Substitutions in a nanobody directed at a bacterial DUF503 protein

A methionine flanked by two glutamates marked the site studied here, an acidic strand and neighbouring helix of a bacterial DUF503 domain-containing protein. All structures were computed, and every statement about binding is a prediction from a modelled interface, not a measurement.

Target sequence: MVVGVLKLRFRLFGVASLKEKRKVVKGIIGRIQTHFQAAAAETDLNDLHQSAEVGVTIVGNDARLINSRLDKIVDAVEAWGLAVITESEMEIIHL

Starting nanobody: QLQLVESGGGLVQAGGSMRLSCAASGTIYLSGMGWHRQAPGKQRELVAKIFRKDPDYDDSVKGRFTISRDNTKNTVYLQMNSLKVEDTAVYYCAAGRSRDGDYDYWGQGTQVTVSS

This is the structural model for those sequences.
Amino acid sequence: MVVGVLKLRFRLFGVASLKEKRKVVKGIIGRIQTHFQAAAAETDLNDLHQSAEVGVTIVGNDARLINSRLDKIVDAVEAWGLAVITESEMEIIHL
Amino acid sequence: QLQLVESGGGLVQAGGSMRLSCAASGTIYLSGMGWHRQAPGKQRELVAKIFRKDPDYDDSVKGRFTISRDNTKNTVYLQMNSLKVEDTAVYYCAAGRSRDGDYDYWGQGTQVTVSS
């Protein structure tokens, strides 16, 4: 069993409130879930209105395919332009 | 843990070309990677960095050096063309999660010597 973990941090320009931030972050998470059928959630920075951390996980049996799928998720998030990616880290775990 | 190992350094004549490689080993894939260099008696300086697919270069190497990474994202390259004597330095690979070049992992360095 192979598990891929992706951690993304964002800067949200022009966001003035936690309510506004949550709408943007929910939008990102929802699109990841819908387009890639991946588990996604906000995992840190919950009380900051101009920053967010989103975690993403996928499971499979092929480390190269998991790496490719997570990379495509990051590409899509960048293309949506809802926030600026400031940090990106991926881990591939064999269980 | 992530370990970085540079290769491809050596002696080259001015005007020549050289390709450095940096292989990352471990289970972690970081989107930020870069090359720094340190000449004798000088501070370590950024040469080129890449965050995912977005390269950035020091002005002294623009048009001569190209940073790239492979499809697996665990290896980064520095293609160095039109080398000058002032490019002589120890070249260090670095990796981090940040777009801003804040690197947590460093290689041991590889010597590049450009002779006139």

Numbering is sequential along each chain, with no antibody scheme. Initially, binder Thr27, Tyr29, Ser31, Arg97 and Arg99 formed backbone hydrogen bonds with the target strand between Thr86 and Ile92, while CDR2 faced Asp71, Asp75 and Glu78 on the target helix. Each mutant was made from the best nanobody so far, called the parent.

Tryptophan in place of Phe51 (CDR2), with aspartate in place of Arg97 (CDR3), left the ranking about the same, and the parent was kept. The new ring lay against target Ser88 instead of Ile85 and Glu87. Aspartate gave up a salt bridge to target Glu89 and sat near Glu87 and Glu89, but removed a positive charge beside target Lys7. That relief, and new hydrogen bonds from binder Ser31 and Arg52 to the target backbone, may have offset the losses.

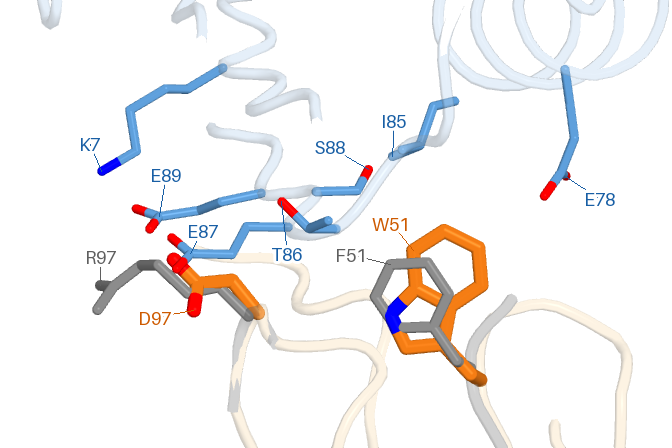
Tryptophan in place of Phe51 and aspartate in place of Arg97 near target Lys7 and Ile85 to Glu89, with old side chains gray, new ones orange and target residues blue. Each close-up shows one of several predicted models, with close polar atoms joined by dashes; the discussion ignores those that don't recur across predictions.

Histidine in place of Arg52 in CDR2 was predicted to boost binding and was carried forward. Arginine had formed salt bridges with target Asp71, Asp75 and Glu78; histidine hydrogen-bonded to Asp75 and still touched Val74. Binder Lys53 gained a salt bridge to target Asp71, and binder Phe51 reached target Ser88, suggesting that the smaller residue let its neighbours settle better.

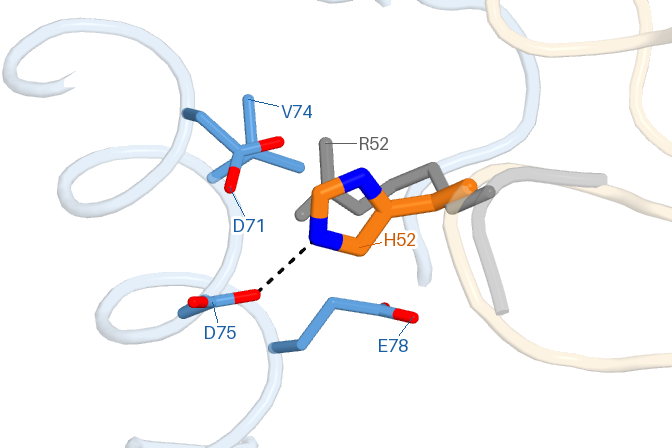
Histidine in place of Arg52, with target Asp71, Val74, Asp75 and Glu78.

A CDR1 mutant with leucine in place of Tyr29 and isoleucine in place of Leu30 scored below the parent. Leu29 kept its backbone bond and packing with target Met90 but traded Ile92 for Asn67, while position 30 lost its hold on target Glu89. Either loss along the strand could have been responsible.

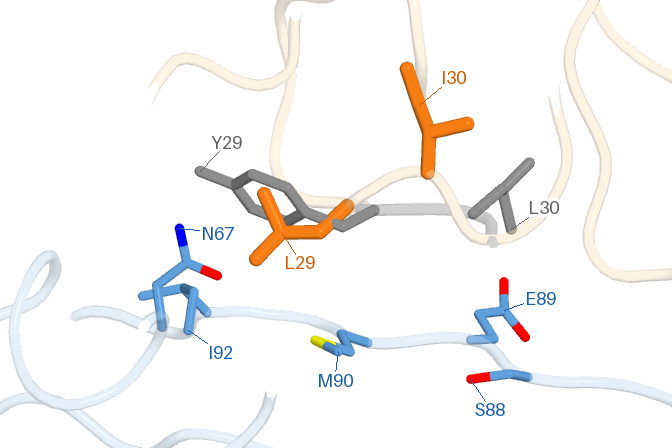
Leucine in place of Tyr29 and isoleucine in place of Leu30, with target Asn67, Glu89, Met90 and Ile92.

Phenylalanine in place of Tyr29, combined with arginine in place of His52, ranked worse. Without its hydroxyl, the ring still met target Ile92 but no longer rested on Met90. Arginine paired with target Asp71 and Asp75, yet the contacts that binder Phe51 and Lys53 had gained alongside histidine disappeared, as did a hydrogen bond from binder Thr27 to target Glu91.

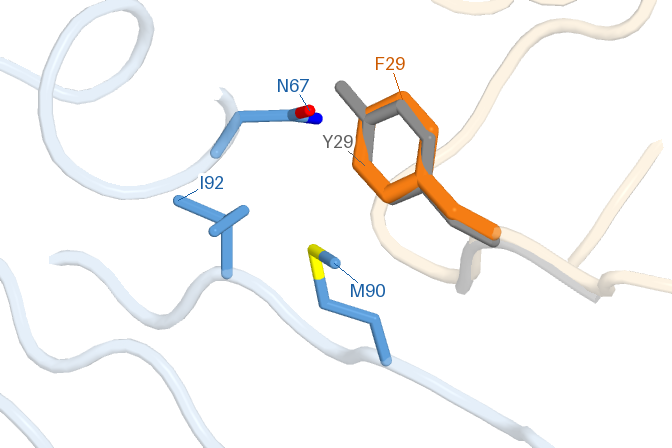
Phenylalanine in place of Tyr29, with target Asn67, Met90 and Ile92.

Histidine in place of Arg99 in CDR3 was predicted to diminish binding greatly. Contacts with target Thr86 survived, but the salt bridge to Glu78 and the hydrogen bond to the Ile85 backbone did not, and binder Phe51 left target Ser88. Histidine, shorter and mostly neutral, probably lacked the reach and charge to link helix and strand.

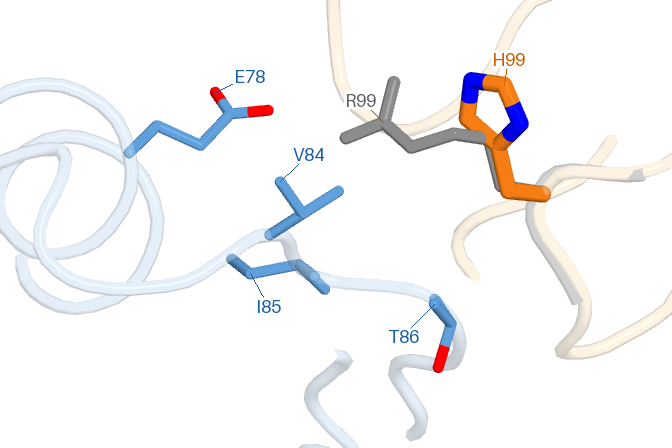
Histidine in place of Arg99, with target Glu78, Ile85 and Thr86.

With valine in place of Ile28 in CDR1, the mutant scored level with the parent and was not adopted. The shorter side chain retained target Glu91 and released Glu89, a contact that apparently mattered little.

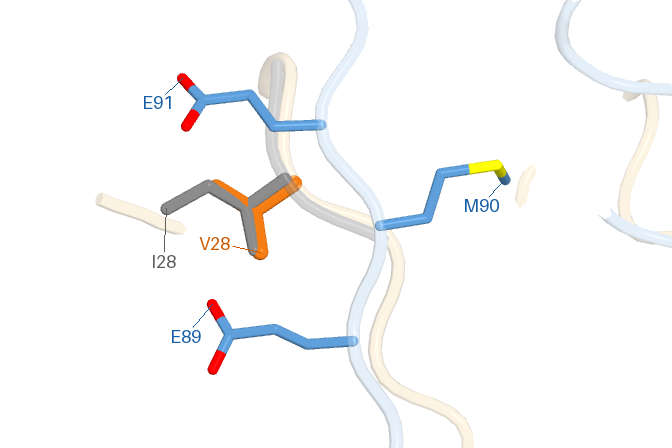
Valine in place of Ile28, with target Glu89 and Glu91.

Tyrosine in place of Leu30 made no clear difference to predicted binding, so the parent stayed. Both side chains lay against target Glu89, indicating room for a ring. Elsewhere, binder His52 gained contact with target Asp71, while binder Ile28 lost target Glu89.

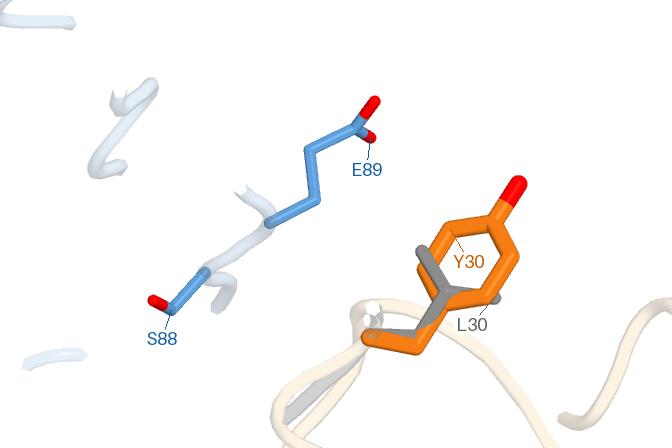
Tyrosine in place of Leu30, with target Ser88 and Glu89.

Tyrosine in place of Phe51 and histidine in place of Arg97 made the nanobody far less likely to bind, by the model. In the parent, Phe51 had covered target Ile85 through Ser88, and Arg97 had paired with target Glu89. The mutant could not be placed reliably, leaving no contacts from which to assign blame.

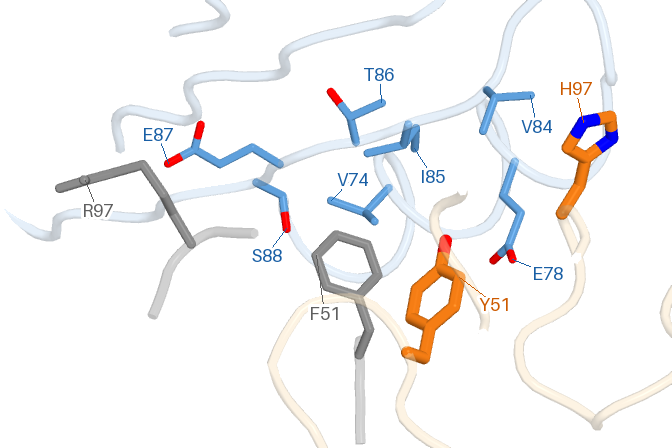
Tyrosine in place of Phe51 and histidine in place of Arg97, with target Ile85 to Ser88.

A mutant carrying valine in place of Ile28, histidine in place of Asp54 and proline in place of Arg97 scored above the parent and replaced it. In CDR2, His54 turned a like-charge approach to target Glu78 into a hydrogen bond. Pro97 surrendered the salt bridge to target Glu89 but kept the Glu87 contact and Ser88 backbone bond. Val28 again touched only target Glu91, and binder Ser31 added a hydrogen bond to the target Ser88 backbone. Reduced repulsion and a stiffer CDR3 were plausible causes, though neither was isolated.

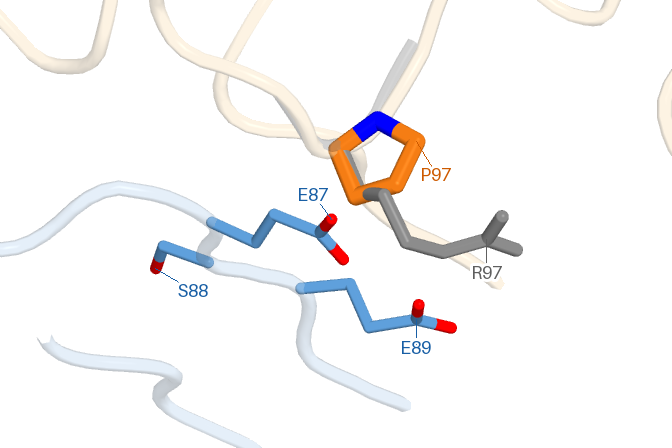
Proline in place of Arg97, with target Glu87, Ser88 and Glu89.

Leucine in place of Pro97 ranked far worse. The contacts did not explain this, since leucine preserved those of proline and added target Glu89. Proline may have favoured a useful loop shape, or an oily side chain may have been poorly suited to lie between target glutamates.

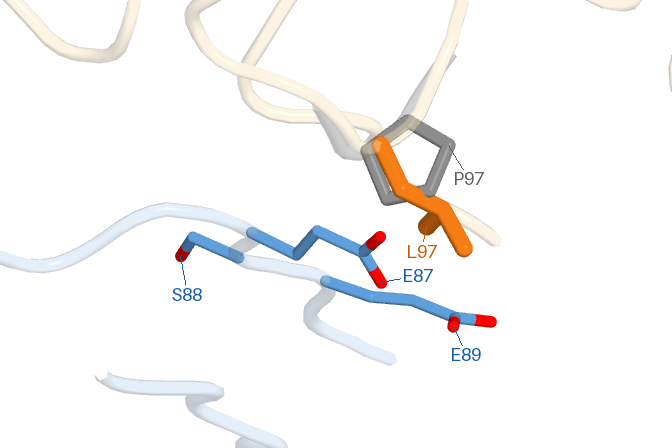
Leucine in place of Pro97, with target Glu87 to Glu89.

Together, phenylalanine in place of Tyr29, arginine in place of His54 and arginine in place of Pro97 were predicted to diminish binding. Arg54 formed a salt bridge with target Glu78 while binder Arg99 lost its own, which suggested competition for that carboxylate. Arg97 regained its bridge to target Glu89, but Phe29 missed target Ile92, and binder Ser31 lost its added hydrogen bond.

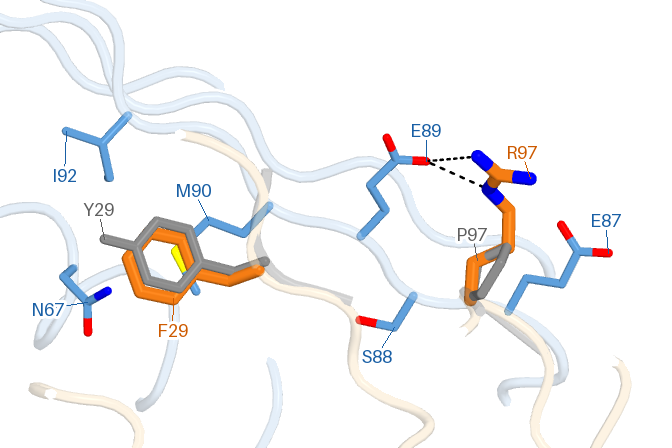
Arginine in place of Pro97 and phenylalanine in place of Tyr29, with target Glu87 to Met90 and Ile92.

Tyrosine in place of Leu30 and arginine in place of Met33, both in CDR1, ranked better and entered the parent. Tyr30 lay on target Glu89 as leucine had, and neither residue at position 33 steadily touched the target. Binder Lys53 gained packing against target Asp75. Because tyrosine alone had been neutral in an earlier parent, Arg33 may have helped indirectly, perhaps through attraction to the acidic surface, but it was never tested separately.

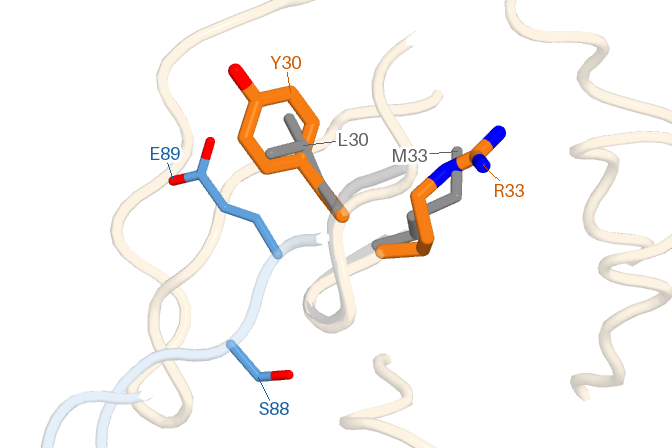
Tyrosine in place of Leu30 and arginine in place of Met33, with target Ser88 and Glu89.

With arginine in place of His52 and isoleucine in place of Arg99, the mutant scored below the parent. Ile99 held target Thr86 but could not replace the polar bonds to Glu78 and Ile85. Arg52 bridged target Asp71, Asp75 and Glu78, yet binder Phe51 and Lys53 lost packing against target Ser88 and Asp75, respectively.

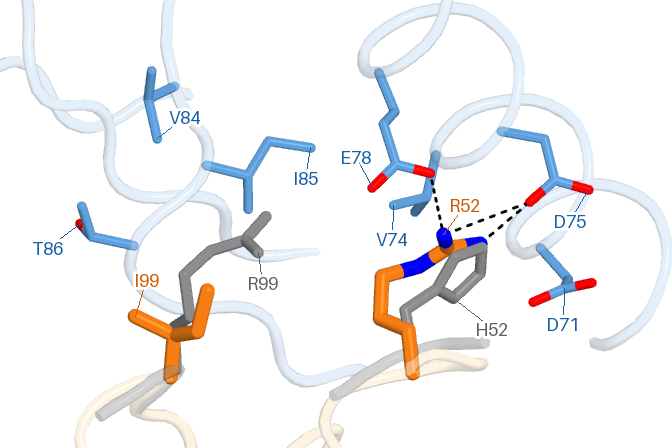
Arginine in place of His52 and isoleucine in place of Arg99, with target Asp71, Asp75, Glu78 and Thr86.

Proline in place of Tyr29, arginine in place of Tyr30 and asparagine in place of Phe51 ranked far worse, and no trustworthy arrangement of the complex emerged. The rings removed had covered much of the target strand from Ile85 to Ile92. Proline also lacks an amide hydrogen and might have disturbed backbone pairing with target Met90.

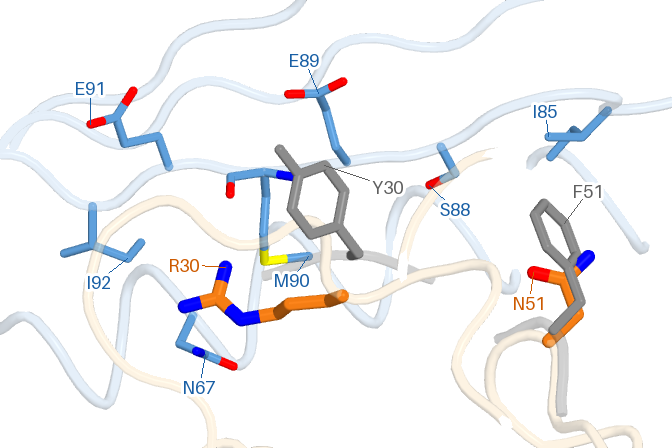
Asparagine in place of Phe51 and arginine in place of Tyr30, laid onto the parent's pose, with target Ile85 and Ser88 to Ile92.

Tyrosine in place of Val28, tryptophan in place of Phe51 and tyrosine in place of Lys53 made binding less likely, by the model. Tyr28 hydrogen-bonded to target Glu91, Tyr53 to target Asp71, and binder Asn71 to target Asn67 and Asp71. These gains apparently did not repay the loss of the lysine's salt bridges to target Asp71 and Asp75, or of packing between position 51 and target Glu87.

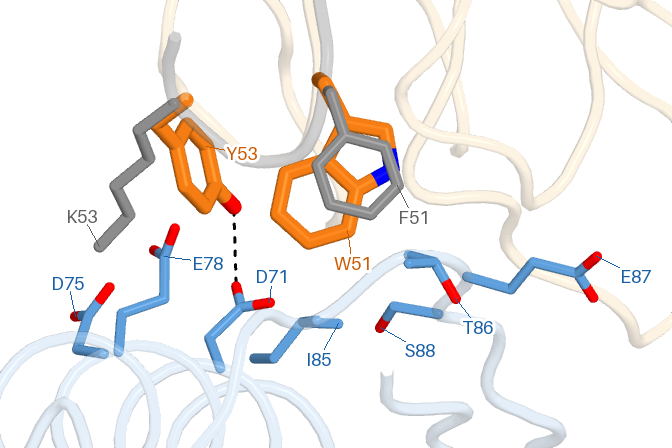
Tryptophan in place of Phe51 and tyrosine in place of Lys53, with target Asp71, Asp75 and Ile85 to Ser88.

Isoleucine in place of Phe51 scored far below the parent, and its placement on the target was uncertain. Hydrophobicity alone seemed insufficient here; the flat ring probably fitted target Ile85, Glu87 and Ser88 in a way that a branched chain could not.

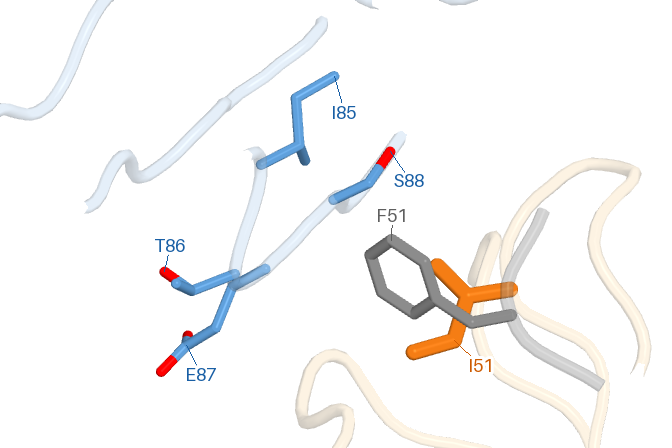
Isoleucine in place of Phe51, with target Ile85 to Ser88.

Isoleucine in place of Tyr30, with tyrosine in place of Phe51, was predicted to diminish binding sharply. Ile30 left target Glu89 and only grazed Ser88. Tyr51 added hydrogen bonds to the target backbone at Glu87 and Ser88, but binder Arg99 lost its salt bridge to target Glu78. The effects of the two substitutions could not be separated.

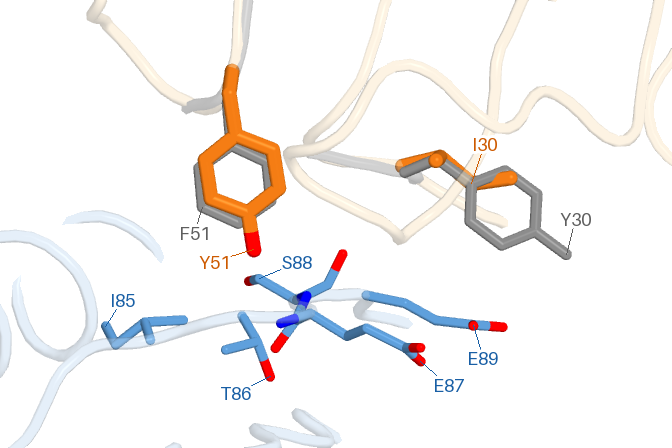
Isoleucine in place of Tyr30 and tyrosine in place of Phe51, with target Ile85 to Glu89.

Valine in place of Tyr30 ranked far worse. Valine still touched target Glu89, but binder Phe51, Lys53 and Pro97 lost packing against target Ser88, Asp75 and Glu87, respectively. Since leucine and tyrosine were tolerated and both isoleucine mutants had fared poorly, branching next to the backbone may have unsettled the wider interface.

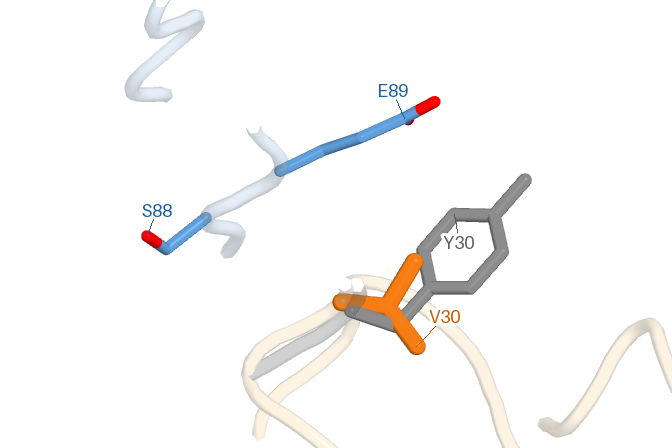
Valine in place of Tyr30, with target Ser88 and Glu89.

The best design carried Val28, Tyr30, Arg33, His52, His54 and Pro97. It ranked far better than the starting nanobody, and its interface was predicted with confidence.

Final nanobody: QLQLVESGGGLVQAGGSMRLSCAASGTVYYSGRGWHRQAPGKQRELVAKIFHKHPDYDDSVKGRFTISRDNTKNTVYLQMNSLKVEDTAVYYCAAGPSRDGDYDYWGQGTQVTVSS

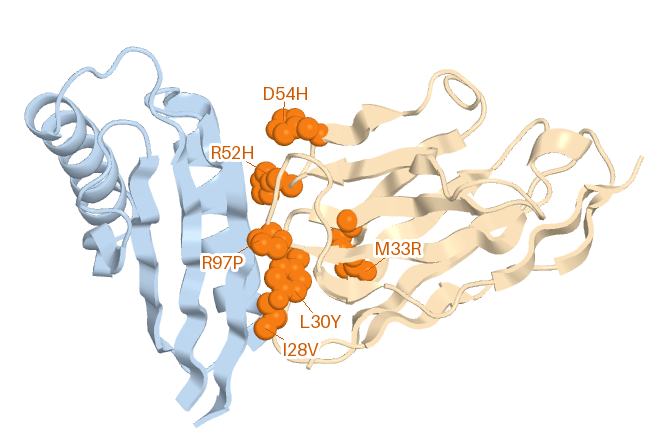
The final complex, with the target pale blue, the binder pale orange and side chains that differ from the start as orange spheres.

Overall, the predictions favoured a binder that paired its backbone with the target strand through positions 27, 29, 31, 97 and 99 and covered that strand with rings: Tyr29 over target Met90 and Ile92, tyrosine (or leucine) at 30 over target Glu89, and Phe51 over target Ile85, Glu87 and Ser88. Position 28 accepted valine or isoleucine, and proline suited position 97. Toward the acidic helix, they favoured long positive side chains at particular places, Lys53 for target Asp71 and Asp75 and Arg99 for target Glu78, with histidines at 52 and 54 supplying hydrogen bonds.

The predictions argued against beta-branched residues at binder position 30, leucine at 97, shorter residues at 99 and replacement of Phe51, where only tryptophan was tolerated, and only in one combination. Extra salt bridges were no guarantee of better predicted binding: mutants with arginine at 52 or 54 ranked below their histidine-bearing parents, and in each, other binder residues lost contacts.